User: The target is adenylate cyclase from Halobellus.

Target sequence: MTDEIAPPSIDVPDGWRLVSEEVTAPFDVRVVRIEAHTQIYEDVGLRERLKAATGVERGTTWRFVFASRLRISPATPPSKPLTRLIRDRATSKFVEVLEERGFSDVERADTHRIDVDHTEVAATRFRSQVRVDGRDRPVEAYFAAWPAGEEYLLGGGAYPLTVPEPETFAPESAREELFGMLRSIE

Starting minibinder: MSLKDRLIAMFERLLKEFIKENGPSYDERLNFFIVKVIEHEEELKKLTPDELDDVKEEMHEFMRENQ

Here is the predicted structure of the unmutated complex.
């Protein structure tokens, strides 16, 4: 039995549900191993409200958030080169995950700084599209990675900029809700 | 020369260059080595498990010897 990497923790609002939890080894060449414990939550409340209001097909993910804890073996303190390498690889994986969830034309835009446990963390903003009802709808996503002791924490998520029933969802608050969730990761 | 031997020689050269200035601590050498291993994932994946174990053993000894 290998030692289990601890899960991350994240505070999510009512109506969100854990939809996936996985322990993986996204990098393993025996000399160095990186393990990841990842939890993904989806806004099931929003999905159900939009389905009820519009008939949008089940399976559309309108909002999600994830948190991950990474452990590198052998253990090593964080460094600027290592942190940049982890962030770059994890960002590329996040883009792949967005594409797998039906996001298209994923473009990196800019960076927003958030404070996590007295440390400034750079959250990268992405703009993308999701196709529903025969139309493309704009979506926005954020991803961040930062050191925590000798481990790394990752957080990211996405939300729509428009929805078919505007009274159901207020995108202007969605970014700050996502940042609140990201700030809660430990 | 085998791919394993070429990779070991490359990591040793990179570490010697890194160590040349102000002899970094063992932890700093290990951190540098970990970064280089991640950067060379594709080449390392061509090695067998036994060859990877050899790389691991030789490079940890190399880093200790240069304290």
């Amino acid at each position: 039995m290998t030692d289990e990497i601890a899960p991350p923790s994240i505070d999510v609002p009512d109506g969100w549900r854990l939809v996936s939890e996985e322990v993986t080894a996204p990098f393993d060449v025996r000399v160095v191993r990186i393990e990841a414990h990842t939890q993904i939550y989806e806004d099931v409340g929003l999905r159900e409200r939009l389905k009820a209001a519009t008939g949008v097909e089940r399976g559309t993910t309108w909002r999600f958030v994830f948190a991950s804890r990474l452990r590198i073996s052998p253990a090593t303190p964080p460094s600027k080169p290592l942190t940049r390498l982890i962030r770059d690889r994890a960002t590329s994986k996040f883009v792949e995950v967005l594409e797998e969830r039906g996001f298209s034309d994923v473009e990196r835009a800019d960076t927003h700084r958030i404070d996590v446990d007295h440390t400034e963390v750079a959250a990268t903003r992405f703009r993308s599209q999701v196709r529903v009802d025969g139309r493309d709808r704009p979506v926005e996503a954020y991803f961040a990675a930062w050191p925590a002791g000798e481990e790394y924490l990752l957080g990211g998520g996405a939300y729509p900029l428009t929805v078919p029933e505007p009274e159901t969802f207020a995108p202007e608050s969605a970014r700050e809700e996502l940042f609140g969730m990201l700030r809660s990761i430990e | 020369m085998s791919l394993k031997d070429r990779l070991i020689a490359m990591f040793e050269r990179l570490l010697k260059e890194f160590i040349k200035e102000n002899g970094p601590s063992y932890d700093e050498r290990l951190n540098f080595f970990i970064v280089k291993v991640i950067e060379h994932e594709e080449e390392l994946k061509k090695l067998t498990p036994d060859e990877l174990d050899d790389v691991k053993e030789e490079m940890h000894e190399f880093m200790r010897e240069n304290q």

All structures and effects here are computed, not measured. What happens with N31V and E41S?

Advisor: Computed binding goes down. In helix 2, binder Asn31 hydrogen-bonds to target Thr76, Ser79 and the Pro77 backbone, which valine's side chain cannot do. Binder Ser41 still touches target Phe27 but lacks glutamate's salt bridge to Arg89. Either loss could be responsible. The starting design remains the parent sequence.

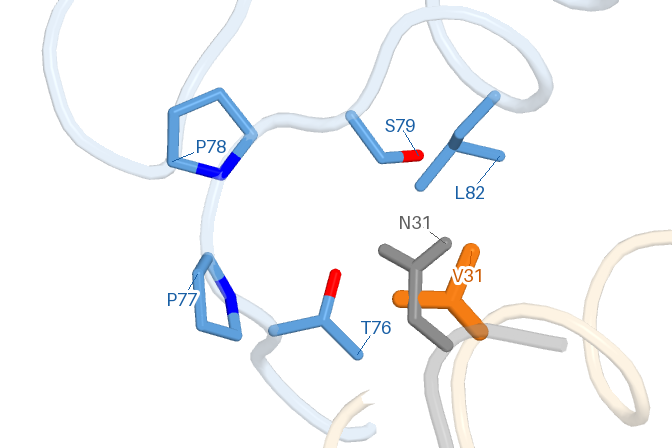
N31V near target Thr76, Pro77 and Ser79, with the old side chain gray, the new one orange and target residues blue. In every panel, a dashed line is a polar contact in that particular model; the description keeps to bonds found in a majority of the models.

User: What about V37A?

Advisor: It is predicted to bind far worse. Binder Val37, in helix 2, nestles against Phe27, Val31 and Val32 of a target loop. Alanine hardly reaches them, probably leaving this hydrophobic patch underfilled.

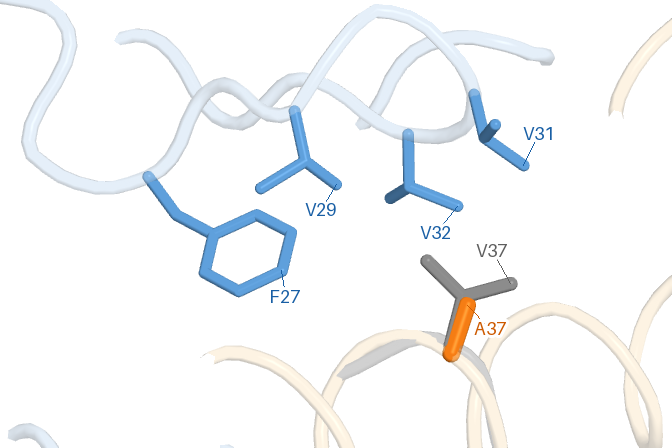
V37A beside target Phe27, Val31 and Val32.

User: And L52I?

Advisor: This mutation is predicted to diminish binding. Binder Leu52, in helix 3, touches target Val29 and Arg30, while isoleucine keeps only Arg30. Binder Val37, Val55 and Lys56 also lose target Val31, suggesting that branching nearer the backbone disturbs the fit around this loop.

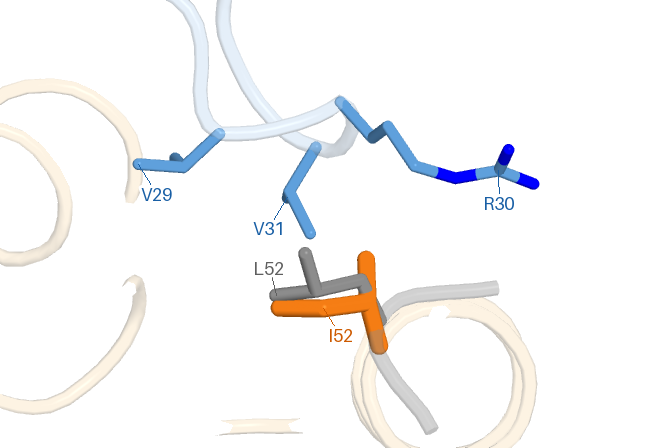
L52I with target Val29, Arg30 and Val31.

User: How does V37M fare?

Advisor: Computed binding drops sharply. Methionine keeps target Val31 and Val32 but loses Phe27. Binder Val55 also loses target Val31, although binder Ile38 gains target Ile34. Taken with alanine, this suggests a space that suits valine's size and shape.

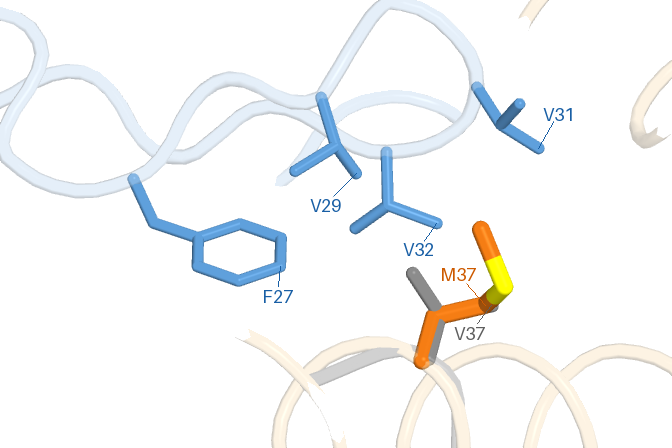
V37M among target Phe27, Val31 and Val32.

User: What does I34M do?

Advisor: Predicted binding is about the same. Like binder Ile34, methionine lies against target Val32, Pro74 and Thr76, and it also reaches Ile72. The site seems to accept a flexible hydrophobic chain without rewarding its reach, so the parent sequence stays.

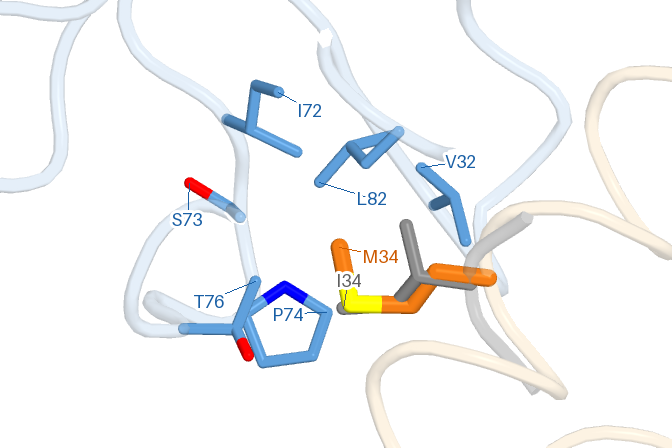
I34M with target Val32, Ile72, Pro74 and Thr76.

User: What comes of N31F?

Advisor: It is predicted to diminish binding greatly. The hydrogen bonds to target Thr76, Pro77 and Ser79 give way to ring contacts with Pro81 and Leu82, which binder Val35 no longer touches. Binder Glu39 loses target Leu85 too. The ring apparently sacrifices polar anchoring and displaces a neighbor.

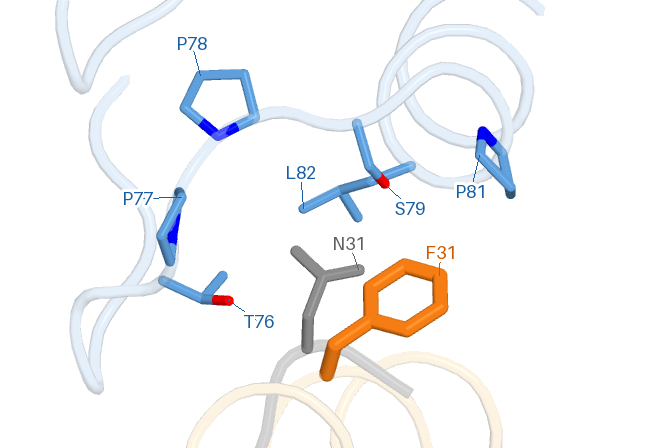
N31F near target Thr76, Ser79, Pro81 and Leu82.

User: And V35I?

Advisor: Computed binding holds roughly level, and the mutation is not kept. Binder Ile35 retains valine's contacts with target Pro81 and Leu82 and adds Leu85. This helical surface seems to have room for the extra carbon but little need of it.

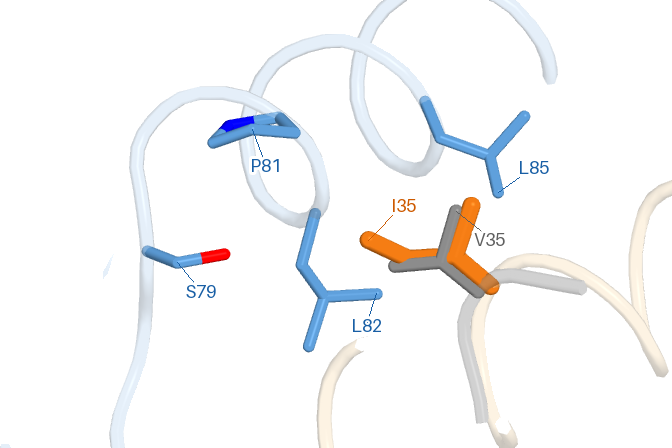
V35I facing target Pro81, Leu82 and Leu85.

User: The next step combines S25N and D27Q. What happens?

Advisor: The pair is predicted to boost binding, and both mutations enter the parent sequence. Binder position 25, in a loop, has no lasting target contact before or after. Binder Asp27 grazes target Thr76, while glutamine grazes Pro77 as well. Such faint contacts don't explain the gain, and neither mutation can be credited alone.

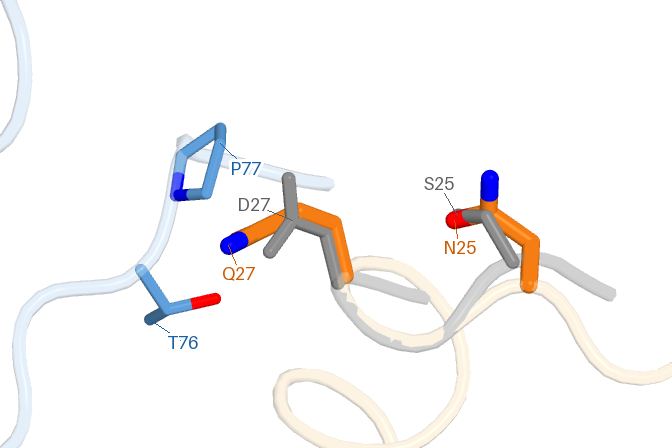
D27Q and S25N, with target Thr76 and Pro77.

User: What does V55I do to that parent sequence?

Advisor: It leaves predicted binding essentially unchanged. Either side chain rests against target Val31 from helix 3, so the larger one finds no new partner. Valine stays.

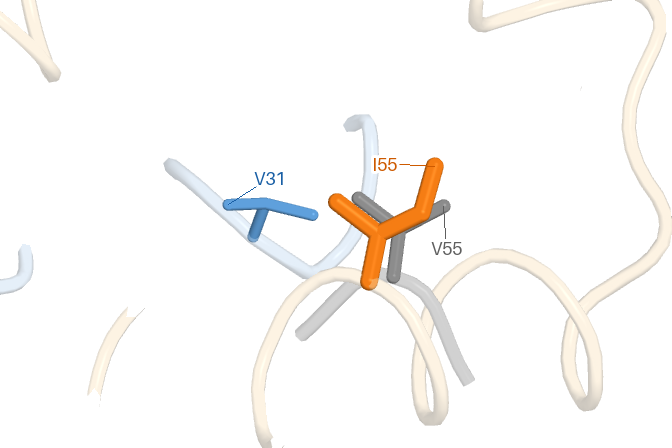
V55I beside target Val31.

User: How about I38E?

Advisor: The design is predicted to bind much worse. Binder Ile38 sits against target Phe27, Leu85 and Arg89. With glutamate, the binder cannot be placed reliably, so its new contacts are unknown. Burying a charge among largely hydrophobic neighbors is plausibly costly, even with an arginine nearby.

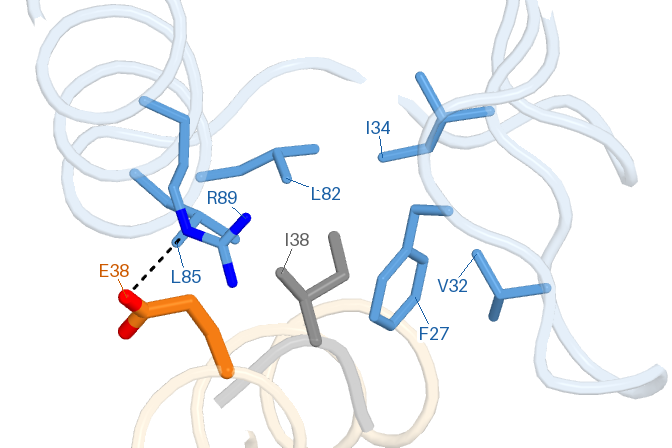
I38E with target Phe27, Leu85 and Arg89.

User: What about E12K with E61K?

Advisor: Computed binding goes down. Neither binder position, in helices 1 and 3, makes sustained target contact before or after. Elsewhere, binder Leu52 loses target Val29 and Arg30, while binder Phe33 and Ile38 gain target Val32. The charge reversals may shift the pose indirectly, but the cause is unclear.

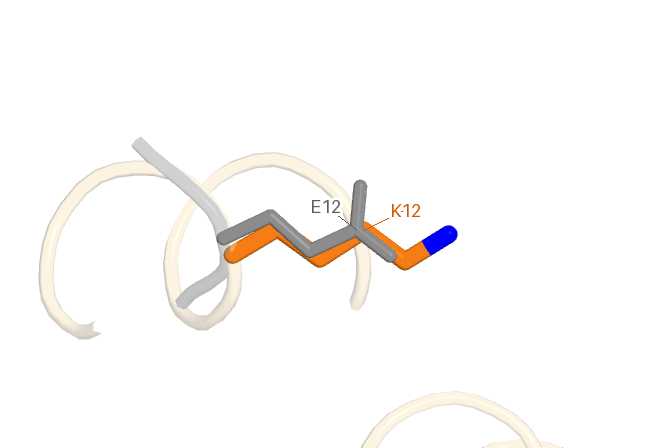
E12K, with the old binder laid onto the new pose and no target residue close enough to draw.

User: And E41Y?

Advisor: Predicted binding falls steeply. Tyrosine keeps target Phe27 and adds Val29 but gives up the salt bridge to Arg89. Binder Leu44 and Leu52 lose target Val29, while binder Lys4 and Ile8 now meet that loop. Both the missing charge and the rearrangement may contribute.

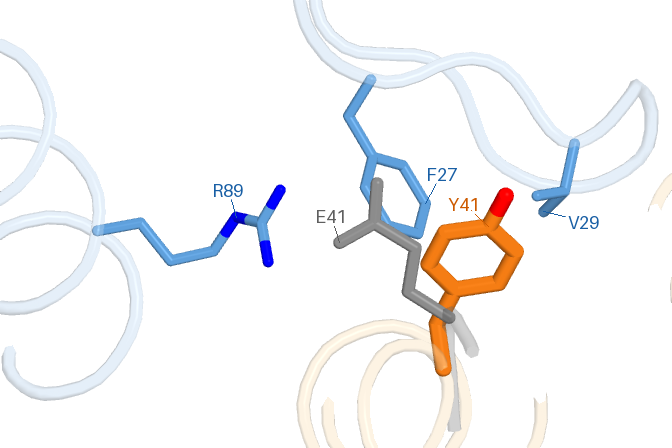
E41Y near target Phe27, Val29 and Arg89.

User: What is the effect of I34Y?

Advisor: It is predicted to bind worse. Tyrosine keeps isoleucine's partners, adds target Ile72 and hydrogen-bonds to the target's Pro74 backbone. However, binder Asn31 loses its hydrogen bond to target Thr76. Accommodating the ring may cost more than its added contacts return.

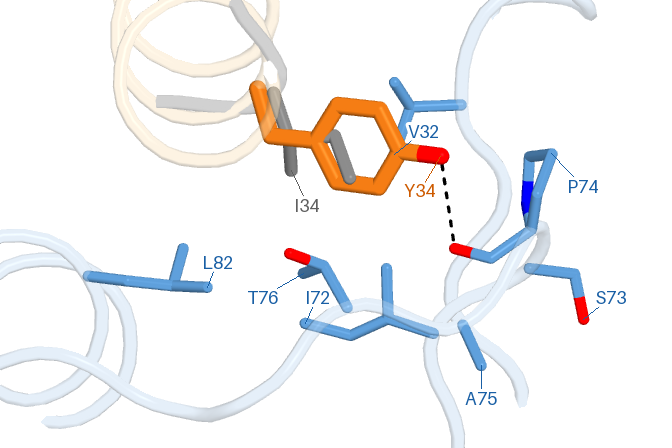
I34Y among target Val32, Ile72, Pro74 and Thr76.

User: How do D54E and E61K fare together?

Advisor: Computed binding scarcely moves, and the parent sequence stands. That fits two helix 3 positions where neither the old nor the new side chains consistently engage the target.

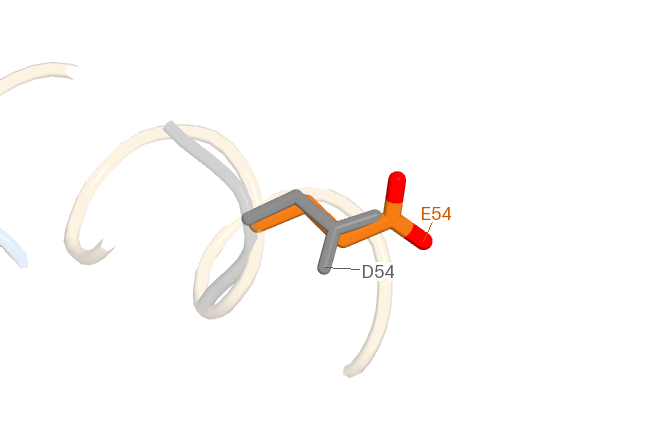
D54E, with no target residue near enough to draw.

User: What about L30E with E41D?

Advisor: This step is predicted to diminish binding. In the parent sequence, Leu30 brushes target Pro74 and Ala75, whereas glutamate brushes only Pro74. Binder Asp41 keeps both target Phe27 and the salt bridge to Arg89, but binder Ile38 loses contact with that arginine. Preserving the bridge is not enough here, though the two mutations' effects cannot be separated.

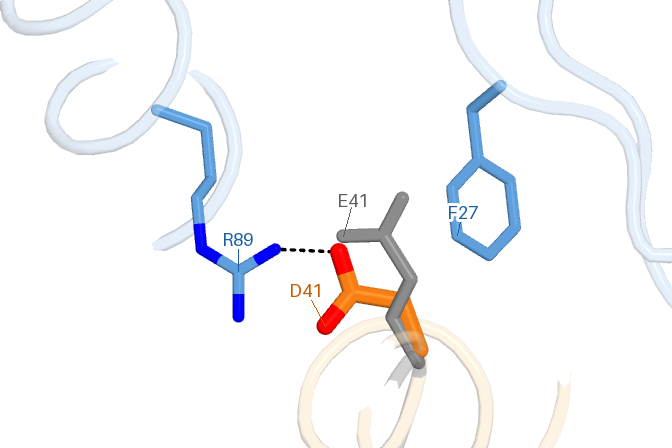
E41D beside target Phe27 and Arg89.

User: And I34L with E39D?

Advisor: Modelled binding goes down. Binder Leu34 still meets target Val32, Pro74 and Thr76, and binder Asp39 still meets target Leu85. Target Thr76 now hydrogen-bonds to binder Gln27 instead of Asn31. That exchange may reflect a poorer fit, which either mutation could cause.

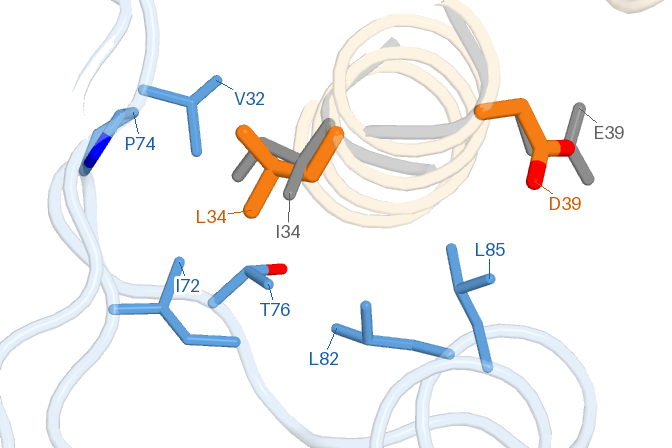
I34L and E39D with target Val32, Pro74, Thr76 and Leu85.

User: What does R29M do?

Advisor: Computed binding goes up, and the mutation joins the parent sequence. Neither arginine nor methionine at this helix 2 position has a persistent target contact, so the contacts offer no explanation. An effect on the binder's own fold or charge is possible.

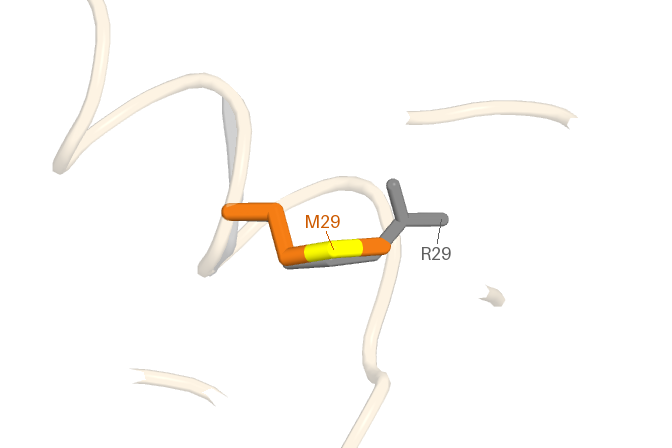
R29M, with no target residue close enough to show.

User: Which design is best overall?

Advisor: The one carrying S25N, D27Q and R29M, which is predicted to bind far better than the start, with a confidently modelled interface.

Final sequence: MSLKDRLIAMFERLLKEFIKENGPNYQEMLNFFIVKVIEHEEELKKLTPDELDDVKEEMHEFMRENQ

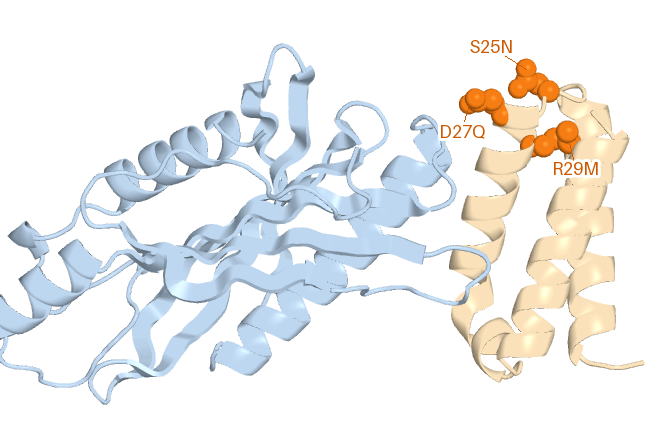
The final complex, with the target pale blue, the binder pale orange and side chains that differ from the start as orange spheres.

User: What does this target want from a binder?

Advisor: The predictions favor a closely fitted hydrophobic face on helix 2. Binder Val37 and Ile38 cover target Phe27 and its surroundings, position 34 takes isoleucine or methionine against target Val32 and Pro74, and position 35 takes valine or isoleucine against target Pro81 and Leu82. From helix 3, Leu52 and either valine or isoleucine at 55 hold the target loop from Val29 to Val31.

Polar contacts flank that face. The favored design keeps Asn31 hydrogen-bonded to the target loop around Thr76, and Glu41 paired with target Arg89. Binder Asp53 pairs with target Arg30, though no step tests it.

The predictions argue against shrinking or lengthening binder Val37, placing glutamate at 38 or isoleucine at 52, and putting aromatic rings at 31, 34 or 41. Extra contacts alone do not raise computed binding. What the predictions favor is keeping this central face intact while varying positions at its edge or away from it.